A proline on a strand of the Nocardia nitroreductase is the landmark of the site considered here, offering a binder a rigid, nonpolar ring. The site also takes in a leucine-bearing helix, a glycine-rich loop and a second loop carrying histidine and arginine. The binder is a helical miniprotein of 84 residues.

Target sequence: MERIFAGLNASLYRVSGGKLGGRLGKAPILLLTTVGRKSGQRRTSPLLYRQEGDRYLIAGSHRGTPTHPDWVLNLRANPDAEVQINSKTIPVTATELSPAERDAAWPGLDAMYPSFADYRSKTDRTIPIFALVPRSDGSAGPR

Starting binder sequence: MFDIDEVVKQFDSFDPDLVRRMAERLLERLREEARKSGDPAFSDVSNDQAVVLVNNSFQYYEEIGSIDKAVDKLVEAYKRAVAR

The two are predicted to dock like this:
């Protein structure tokens, strides 16, 4: 497979003077790339995120539908992924928040994007939240 | 060329009708540019690359409010990105 468009989002960021590659309204967007658990193929999803210190929080809201988005299932099977934020590609390790951590995280996510609360009300599915933690160069930290 | 249905599936947080309309306009414009130039950059756009292009069209759409104008502006940026 030819990789003609490597760095496409970064190139768009540069030629647009920083206009492209980063936001939906006030809410910031990253591109999450996961490995498909069945196919082994890389899949890229644009997701709203909230930066919390050194980590990025993402929610598997799927607009309140009763099924998880594929990237949730992919991260549960393989927590190593990468994100693209603006022009930067950052390798990350995903950790699914515990119920207590998830509940504590919702107020900040709701403030960023109020529709998240509506999505939770539409479904009995527990909407998971993942913390994406940047990996250091080539290795995990103090593991 | 990318598959519109597959691209729509990748957009978790967006209105799927808007994603579809964006992707349809994008496909139309890429085919037009491919006919004009013969450049594979406009005819060989993968699903993941189309996801990136549609995502960036939404960023223009937030300001402009027109699908066609947002995609047209994105395609002009894409042409500049390809040309260097």
């Amino acid at each position: 497979m030819e990789r003609i468009f490597a760095g496409l989002n970064a190139s768009l960021y540069r030629v647009s003077g920083g206009k492209l590659g980063g936001r939906l309204g006030k809410a910031p967007i990253l591109l999450l790339t996961t490995v498909g658990r069945k196919s082994g193929q890389r899949r890229t999803s644009p997701l709203l995120y909230r930066q919390e210190g050194d980590r990025y929080l993402i929610a598997g809201s799927h607009r309140g539908t009763p099924t998880h988005p594929d990237w949730v299932l992919n991260l549960r099977a393989n927590p190593d992924a990468e994100v693209q934020i603006n022009s930067k590609t950052i390798p990350v390790t995903a950790t699914e928040l515990s119920p207590a951590e998830r509940d504590a995280a919702w107020p900040g996510l709701d403030a960023m994007y109020p529709s998240f609360a509506d999505y939770r009300s539409k479904t009995d599915r527990t909407i998971p939240i993942f913390a994406l933690v940047p990996r250091s160069d080539g290795s995990a930290g103090p593991r | 060329m990318f598959d519109i249905d597959e691209v729509v599936k990748q957009f978790d947080s967006f209105d799927p009708d808007l994603v579809r309309r964006m992707a349809e306009r994008l496909l139309e414009r890429l085919r037009e540019e491919a006919r004009k130039s013969g450049d594979p950059a406009f005819s060989d756009v993968s699903n993941d690359q189309a996801v990136v292009l549609v995502n960036n069209s939404f960023q223009y759409y937030e300001e402009i409010g027109s699908i066609d104008k947002a995609v047209d502006k994105l395609v002009e940026a894409y042409k500049r990105a390809v040309a260097r």

All structures and effects on binding are computed estimates, untested by experiment. At the start, the binder's third helix lies against the target's helix, its glycine-rich loop and its proline, P46. The binder's first loop reaches target H62 and R63, and its fourth helix meets target V15. Below, residues belong to the binder unless assigned to the target.

The first mutant, V52→T + A81→L, leaves predicted binding about the same. Threonine, similar in shape to valine, still rests on target L8 and N9, while leucine at 81 touches target S11 but no longer V15. The starting design is retained.

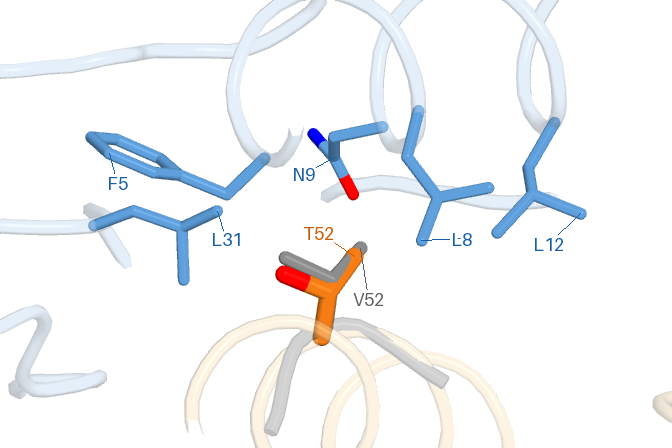
V52→T, with the old side chain in gray, the new one in orange, and target residues including L8 and N9 in blue. The close-ups each come from a single predicted structure, whose polar contacts are dashed; some don't hold up in repeat predictions, and the text doesn't count them.

With N55→A + N56→L + Q59→M, the modelled interaction gets stronger. The binder shifts, and L56 lies against target S16 and L20, giving up the asparagine's hydrogen bonds. A55 stays on target P46, and M59 only grazes the glycine-rich loop. Elsewhere, S13 gains hydrogen bonds to target S61, Y113 and Y119, so the benefit may come from the new placement as a whole. This becomes the best design so far.

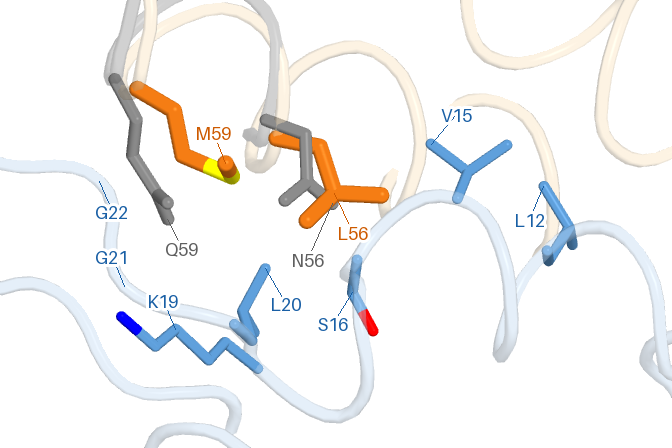
Q59→M and N56→L near target S16, L20 and G21, with the old binder laid onto the new pose.

Adding S13→I + D48→N + L56→Y + A77→I is expected to enhance affinity. The pose moves again, with I13 against target L48, Y113 and Y119, and I77 against target V15. N48 hydrogen-bonds to the backbone of target R42 and T44, whereas aspartate had no steady contact. Y56 spans target L12, L20 and G21 and bonds to target N9 and the G21 backbone, combining broad packing with polar contacts that leucine cannot make. Any of these may contribute, and all four mutations are carried forward.

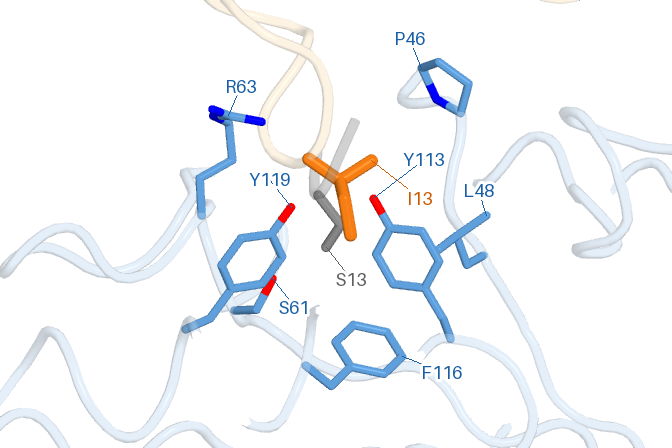
S13→I among target L48, R63, Y113 and Y119.

The mutant Q10→H + N48→E + V51→L + A81→L is far less likely to bind, by the model, and is discarded. It has no reliable placement, so its contacts cannot be read. Q10, N48 and V51 previously lay along the target strand from R42 to P46, and disturbing that patch is a plausible cause.

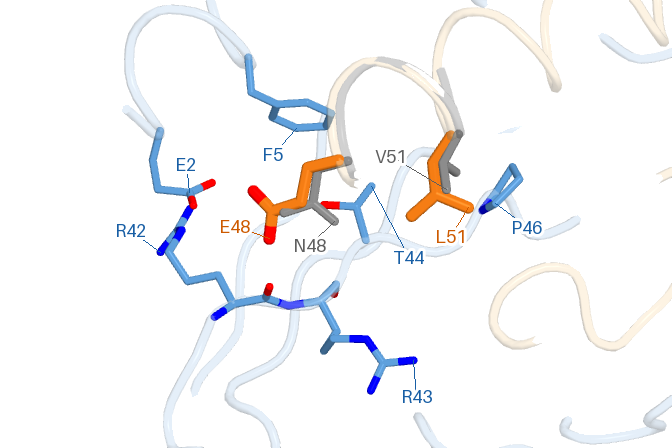
N48→E and V51→L beside target R42, T44 and P46, laid onto the earlier design's pose.

For I13→K + R80→L, predicted binding is far weaker, and neither mutation is kept. No trustworthy pose emerges. Lysine puts a charge where isoleucine met target L48, Y113 and Y119, which may be costly, but replacing R80, which lay on target V15, could also matter.

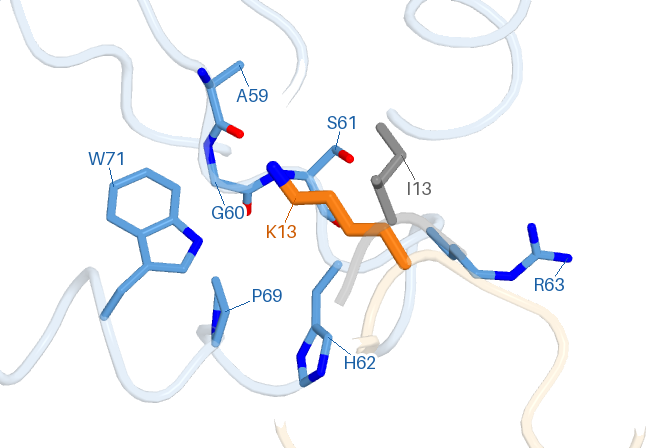
I13→K near target S61, H62 and R63, laid onto the earlier design's pose.

F14→E + Q49→R + A55→G + E62→K is expected to reduce affinity sharply and is set aside. The binder cannot be positioned with confidence. The old side chains touched target L8, L24 and P46, all nonpolar, so new charges may be poorly accommodated there, and glycine may also loosen the third helix.

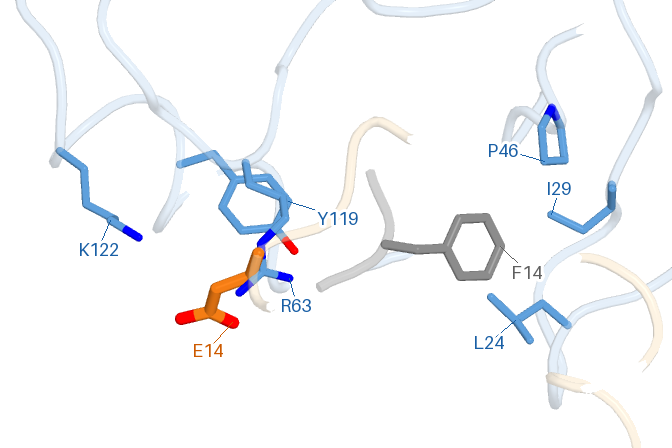
F14→E near target L24, I29 and P46, laid onto the earlier design's pose.

The pair V52→I + A55→N makes the design more likely to bind, by the model. Isoleucine, one carbon larger than valine, keeps target L8 and reaches L31 in place of F5, perhaps filling this hydrophobic space better. The restored N55 rests on target P46 as alanine did, and I13 picks up target I29. The effects are not separated, and both mutations enter the best design so far.

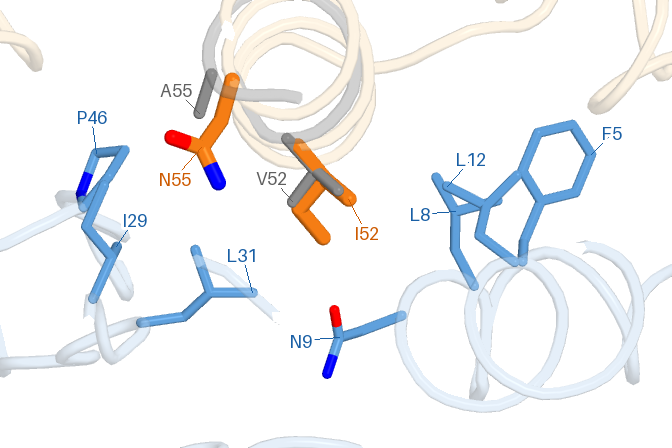
V52→I and A55→N with target L8, L31 and P46.

On its own, M59→S strengthens the modelled interaction. Methionine leaned on target R23, whereas serine sits against target L20 and hydrogen-bonds to the backbone of G21. Glycine leaves a loop's backbone accessible, which probably suits a short polar partner. The serine is kept.

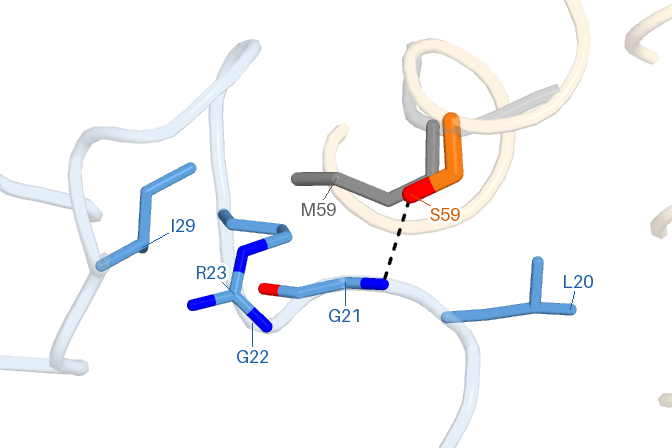
M59→S beside target L20, G21 and R23.

Predicted binding is weaker for Y60→A + A81→K than for the best design so far, which is retained. K81 gains a hydrogen bond to target S11, but A60 scarcely reaches target L20, which tyrosine covered, and R80 leaves target V15. The lost packing seems to outweigh the new bond.

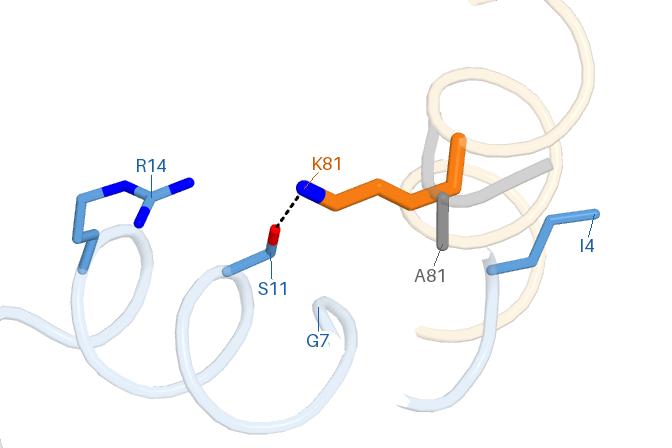
A81→K near target S11 and R14, with the old binder laid onto the new pose.

When N48→M is made alone, the modelled interaction gets much weaker. Methionine still touches target T44 but cannot reproduce the amide's hydrogen bonds to the strand backbone. Q10 also loses bonds to that strand, and E6 its salt bridge to target R43, suggesting that N48 steadies a wider polar network. Asparagine stays.

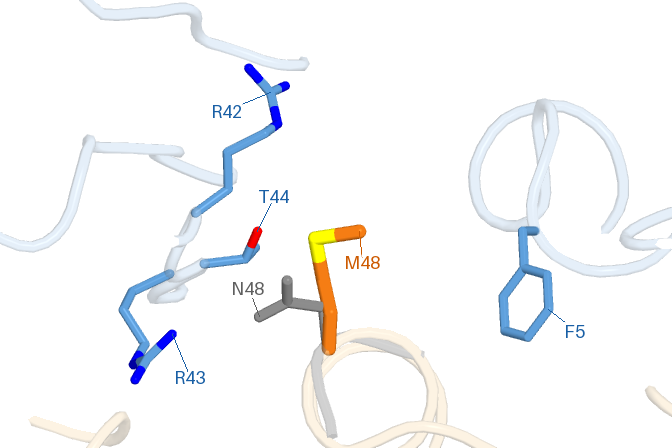
N48→M against target R42, R43 and T44.

Q10→H + Q49→W + Y56→M + S59→H gives a mutant that is less likely to bind, by the model, and is not adopted. H10 preserves the glutamine's contacts, and W49 covers more of the target helix. However, M56 lacks the tyrosine's hydrogen bonds to target N9 and the Y13 backbone, and H59 bonds to the backbone of target K19 instead of G21. These latter changes may be responsible.

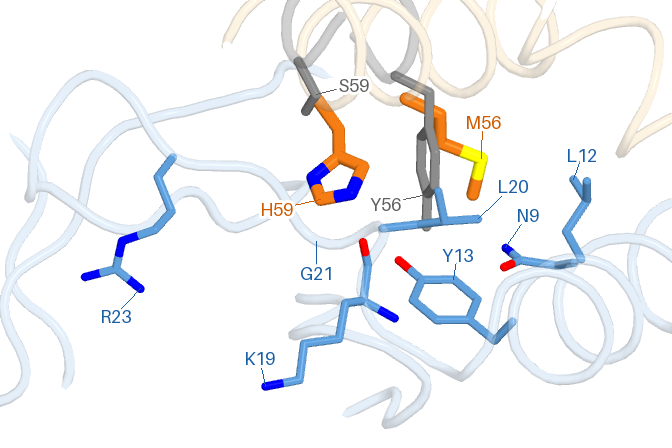
Y56→M and S59→H with target N9, Y13, K19 and G21.

Affinity is expected to fall with Y56→F + S59→E + Y60→L + K69→E, so the best design so far stands. Phenylalanine keeps the ring packing but, lacking a hydroxyl, loses the tyrosine's hydrogen bonds. E59 still bonds to the target loop, L60 still meets target L20, and position 69 makes no lasting contact. The hydroxyl is a reasonable suspect, although N55 also loses a bond to target G21.

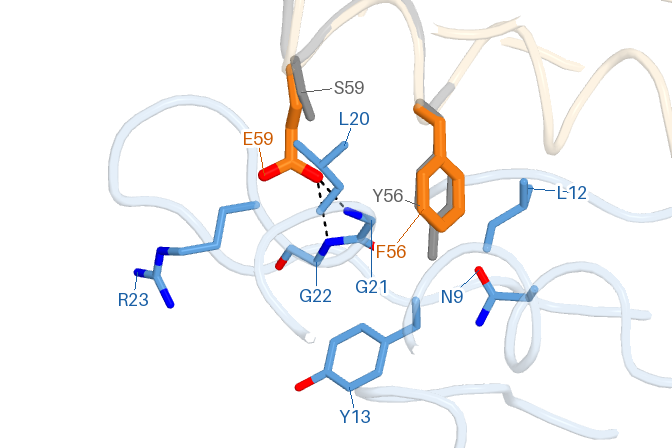
Y56→F and S59→E with target N9, L20, G21 and G22.

With K9→Y + Y56→K + S59→K + E62→Q, predicted binding is much weaker. K56 touches target L12 and L20 without the tyrosine's hydrogen bonds, and K59 hardly engages the loop. Both lysines lie near target K19 and R23, where repulsion is possible. New contacts from Y9 to target D70 and from Q62 to the target R23 backbone apparently do not compensate, and the mutant is dropped.

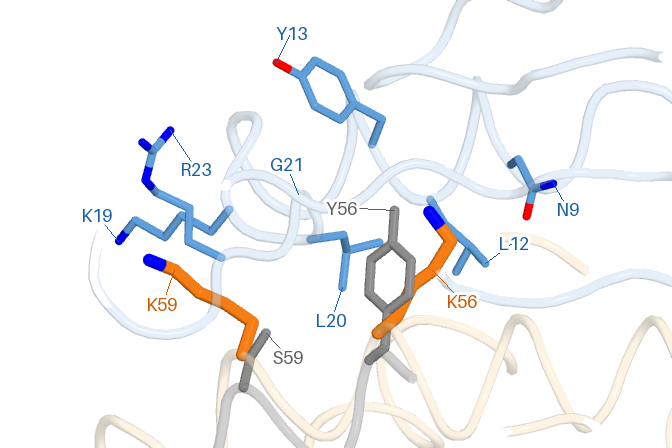
Y56→K and S59→K near target L12, K19, L20 and R23.

P16→E + Y56→T makes binding far less likely, by the model, and is also left behind. E16 forms a salt bridge with target R63, where proline only packed, but the short threonine retains just target L20 among the tyrosine's partners. That loss probably dominates, though removing proline could also alter the binder's second helix.

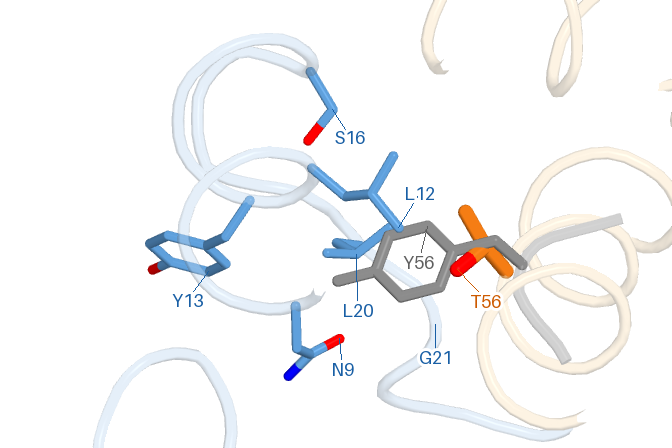
Y56→T with target N9, L12, Y13 and L20.

The reversion N48→D is expected to reduce affinity. Aspartate keeps the bond to the backbone of target T44 but loses that to R42. The two side chains are nearly identical in shape, yet only asparagine can donate a hydrogen bond, so the strand appears to prefer a neutral group that both donates and accepts. N48 is retained.

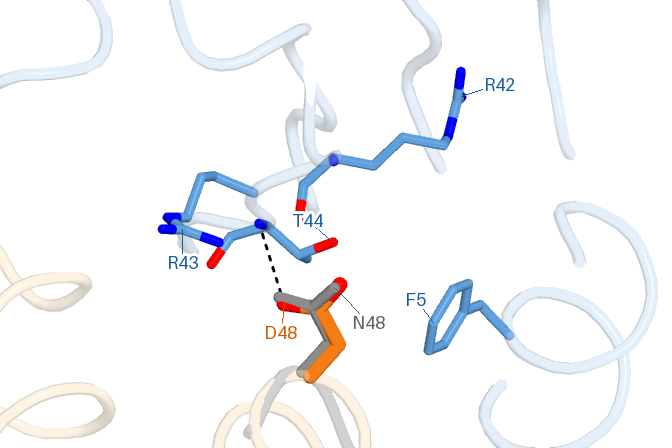
N48→D against target R42, R43 and T44.

The modelled interaction gets weaker with K36→R + Y56→F + S59→E + Y60→F, and none is carried forward. Position 36 has no stable contact, and F60 stays on target L20. F56 packs against target L12 and L20 without hydrogen bonds, while E59 bonds to target G22 instead of G21. Because F56 again arrives with E59, their costs cannot be told apart.

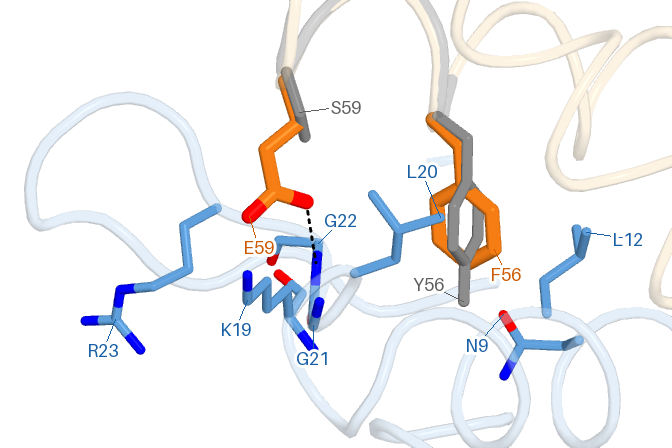
Y56→F and S59→E beside target L12, L20 and G22.

For I13→S + Q49→D + S59→Q + I77→A, predicted binding is far weaker, and the design is left unchanged. S13 keeps target L48 but loses I29, D49 keeps target F5 but loses L8, and Q59 only brushes the loop. A77 still touches target V15. Thinner hydrophobic packing and the missing serine hydrogen bond may add up.

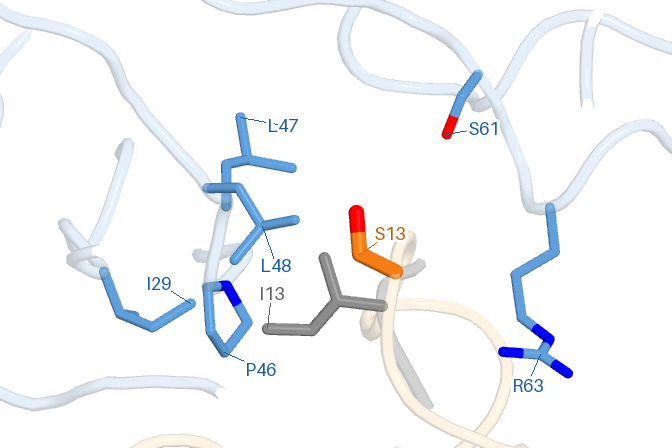
I13→S among target I29, L48 and R63.

The single mutation I52→D is expected to reduce affinity greatly. Isoleucine fitted against target L8, N9 and L31, whereas aspartate makes only glancing contact. A carboxylate is costly to strip of water and offers little to leucines, which probably explains the result. Isoleucine stays.

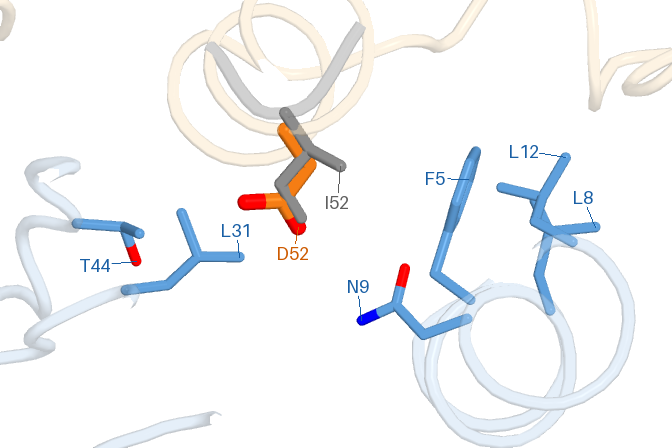
I52→D with target L8, N9 and L31.

By the model, I52→N + Y56→V is less likely to bind, and it is not kept. N52 holds only target L31, and V56 only target L20. Reduced contact fits the direction of the change, but does not explain why it is milder than for the mutant containing the similarly sized T56.

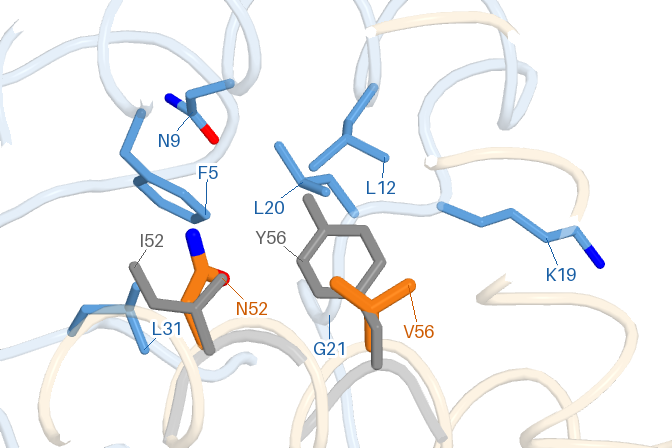
Y56→V and I52→N with target N9, L12, L20 and L31.

The best design overall is the one obtained with M59→S. It differs from the start by S13→I + D48→N + V52→I + N56→Y + Q59→S + A77→I, its predicted binding is far stronger, and its interface is modelled with confidence.

Final binder sequence: MFDIDEVVKQFDIFDPDLVRRMAERLLERLREEARKSGDPAFSDVSNNQAVILVNYSFSYYEEIGSIDKAVDKLVEIYKRAVAR

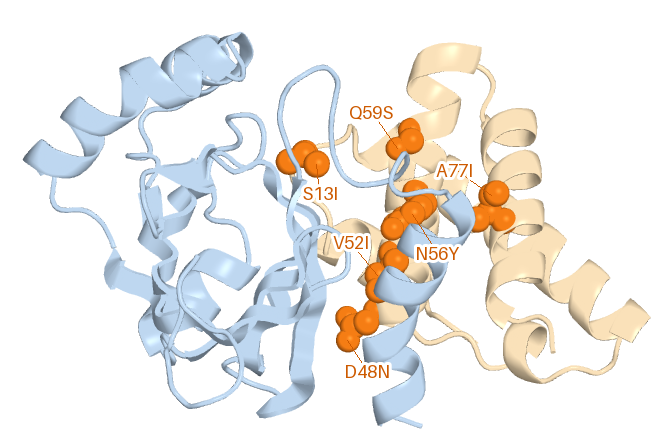
The final complex, with the target in pale blue, the binder in pale orange and the side chains that differ from the start as orange spheres.

The predictions favor a binder that pairs polar groups with the target's accessible backbone and hydrophobic groups with its leucines. The clearest evidence comes from single mutations. Position 48 does best with asparagine facing target R42 and T44, position 52 with a hydrophobic side chain such as isoleucine between target L8 and L31, and position 59 with a small serine beside target G21. Combined mutations point, less directly, to tyrosine at 56, packing against target L12 and L20 while bonding to N9, and to isoleucines at 13 and 77, against target L48 and V15 respectively. Around these, F11, V51 and N55 cover target P46, and E6 and Q10 engage target R43.

The predictions argue against aspartate at 52, methionine or aspartate at 48, and methionine at 59. More tentatively, they disfavor other long side chains at 59, lysines facing the glycine-rich loop, and giving up the tyrosine at 56, even in exchange for a new salt bridge or extra packing elsewhere.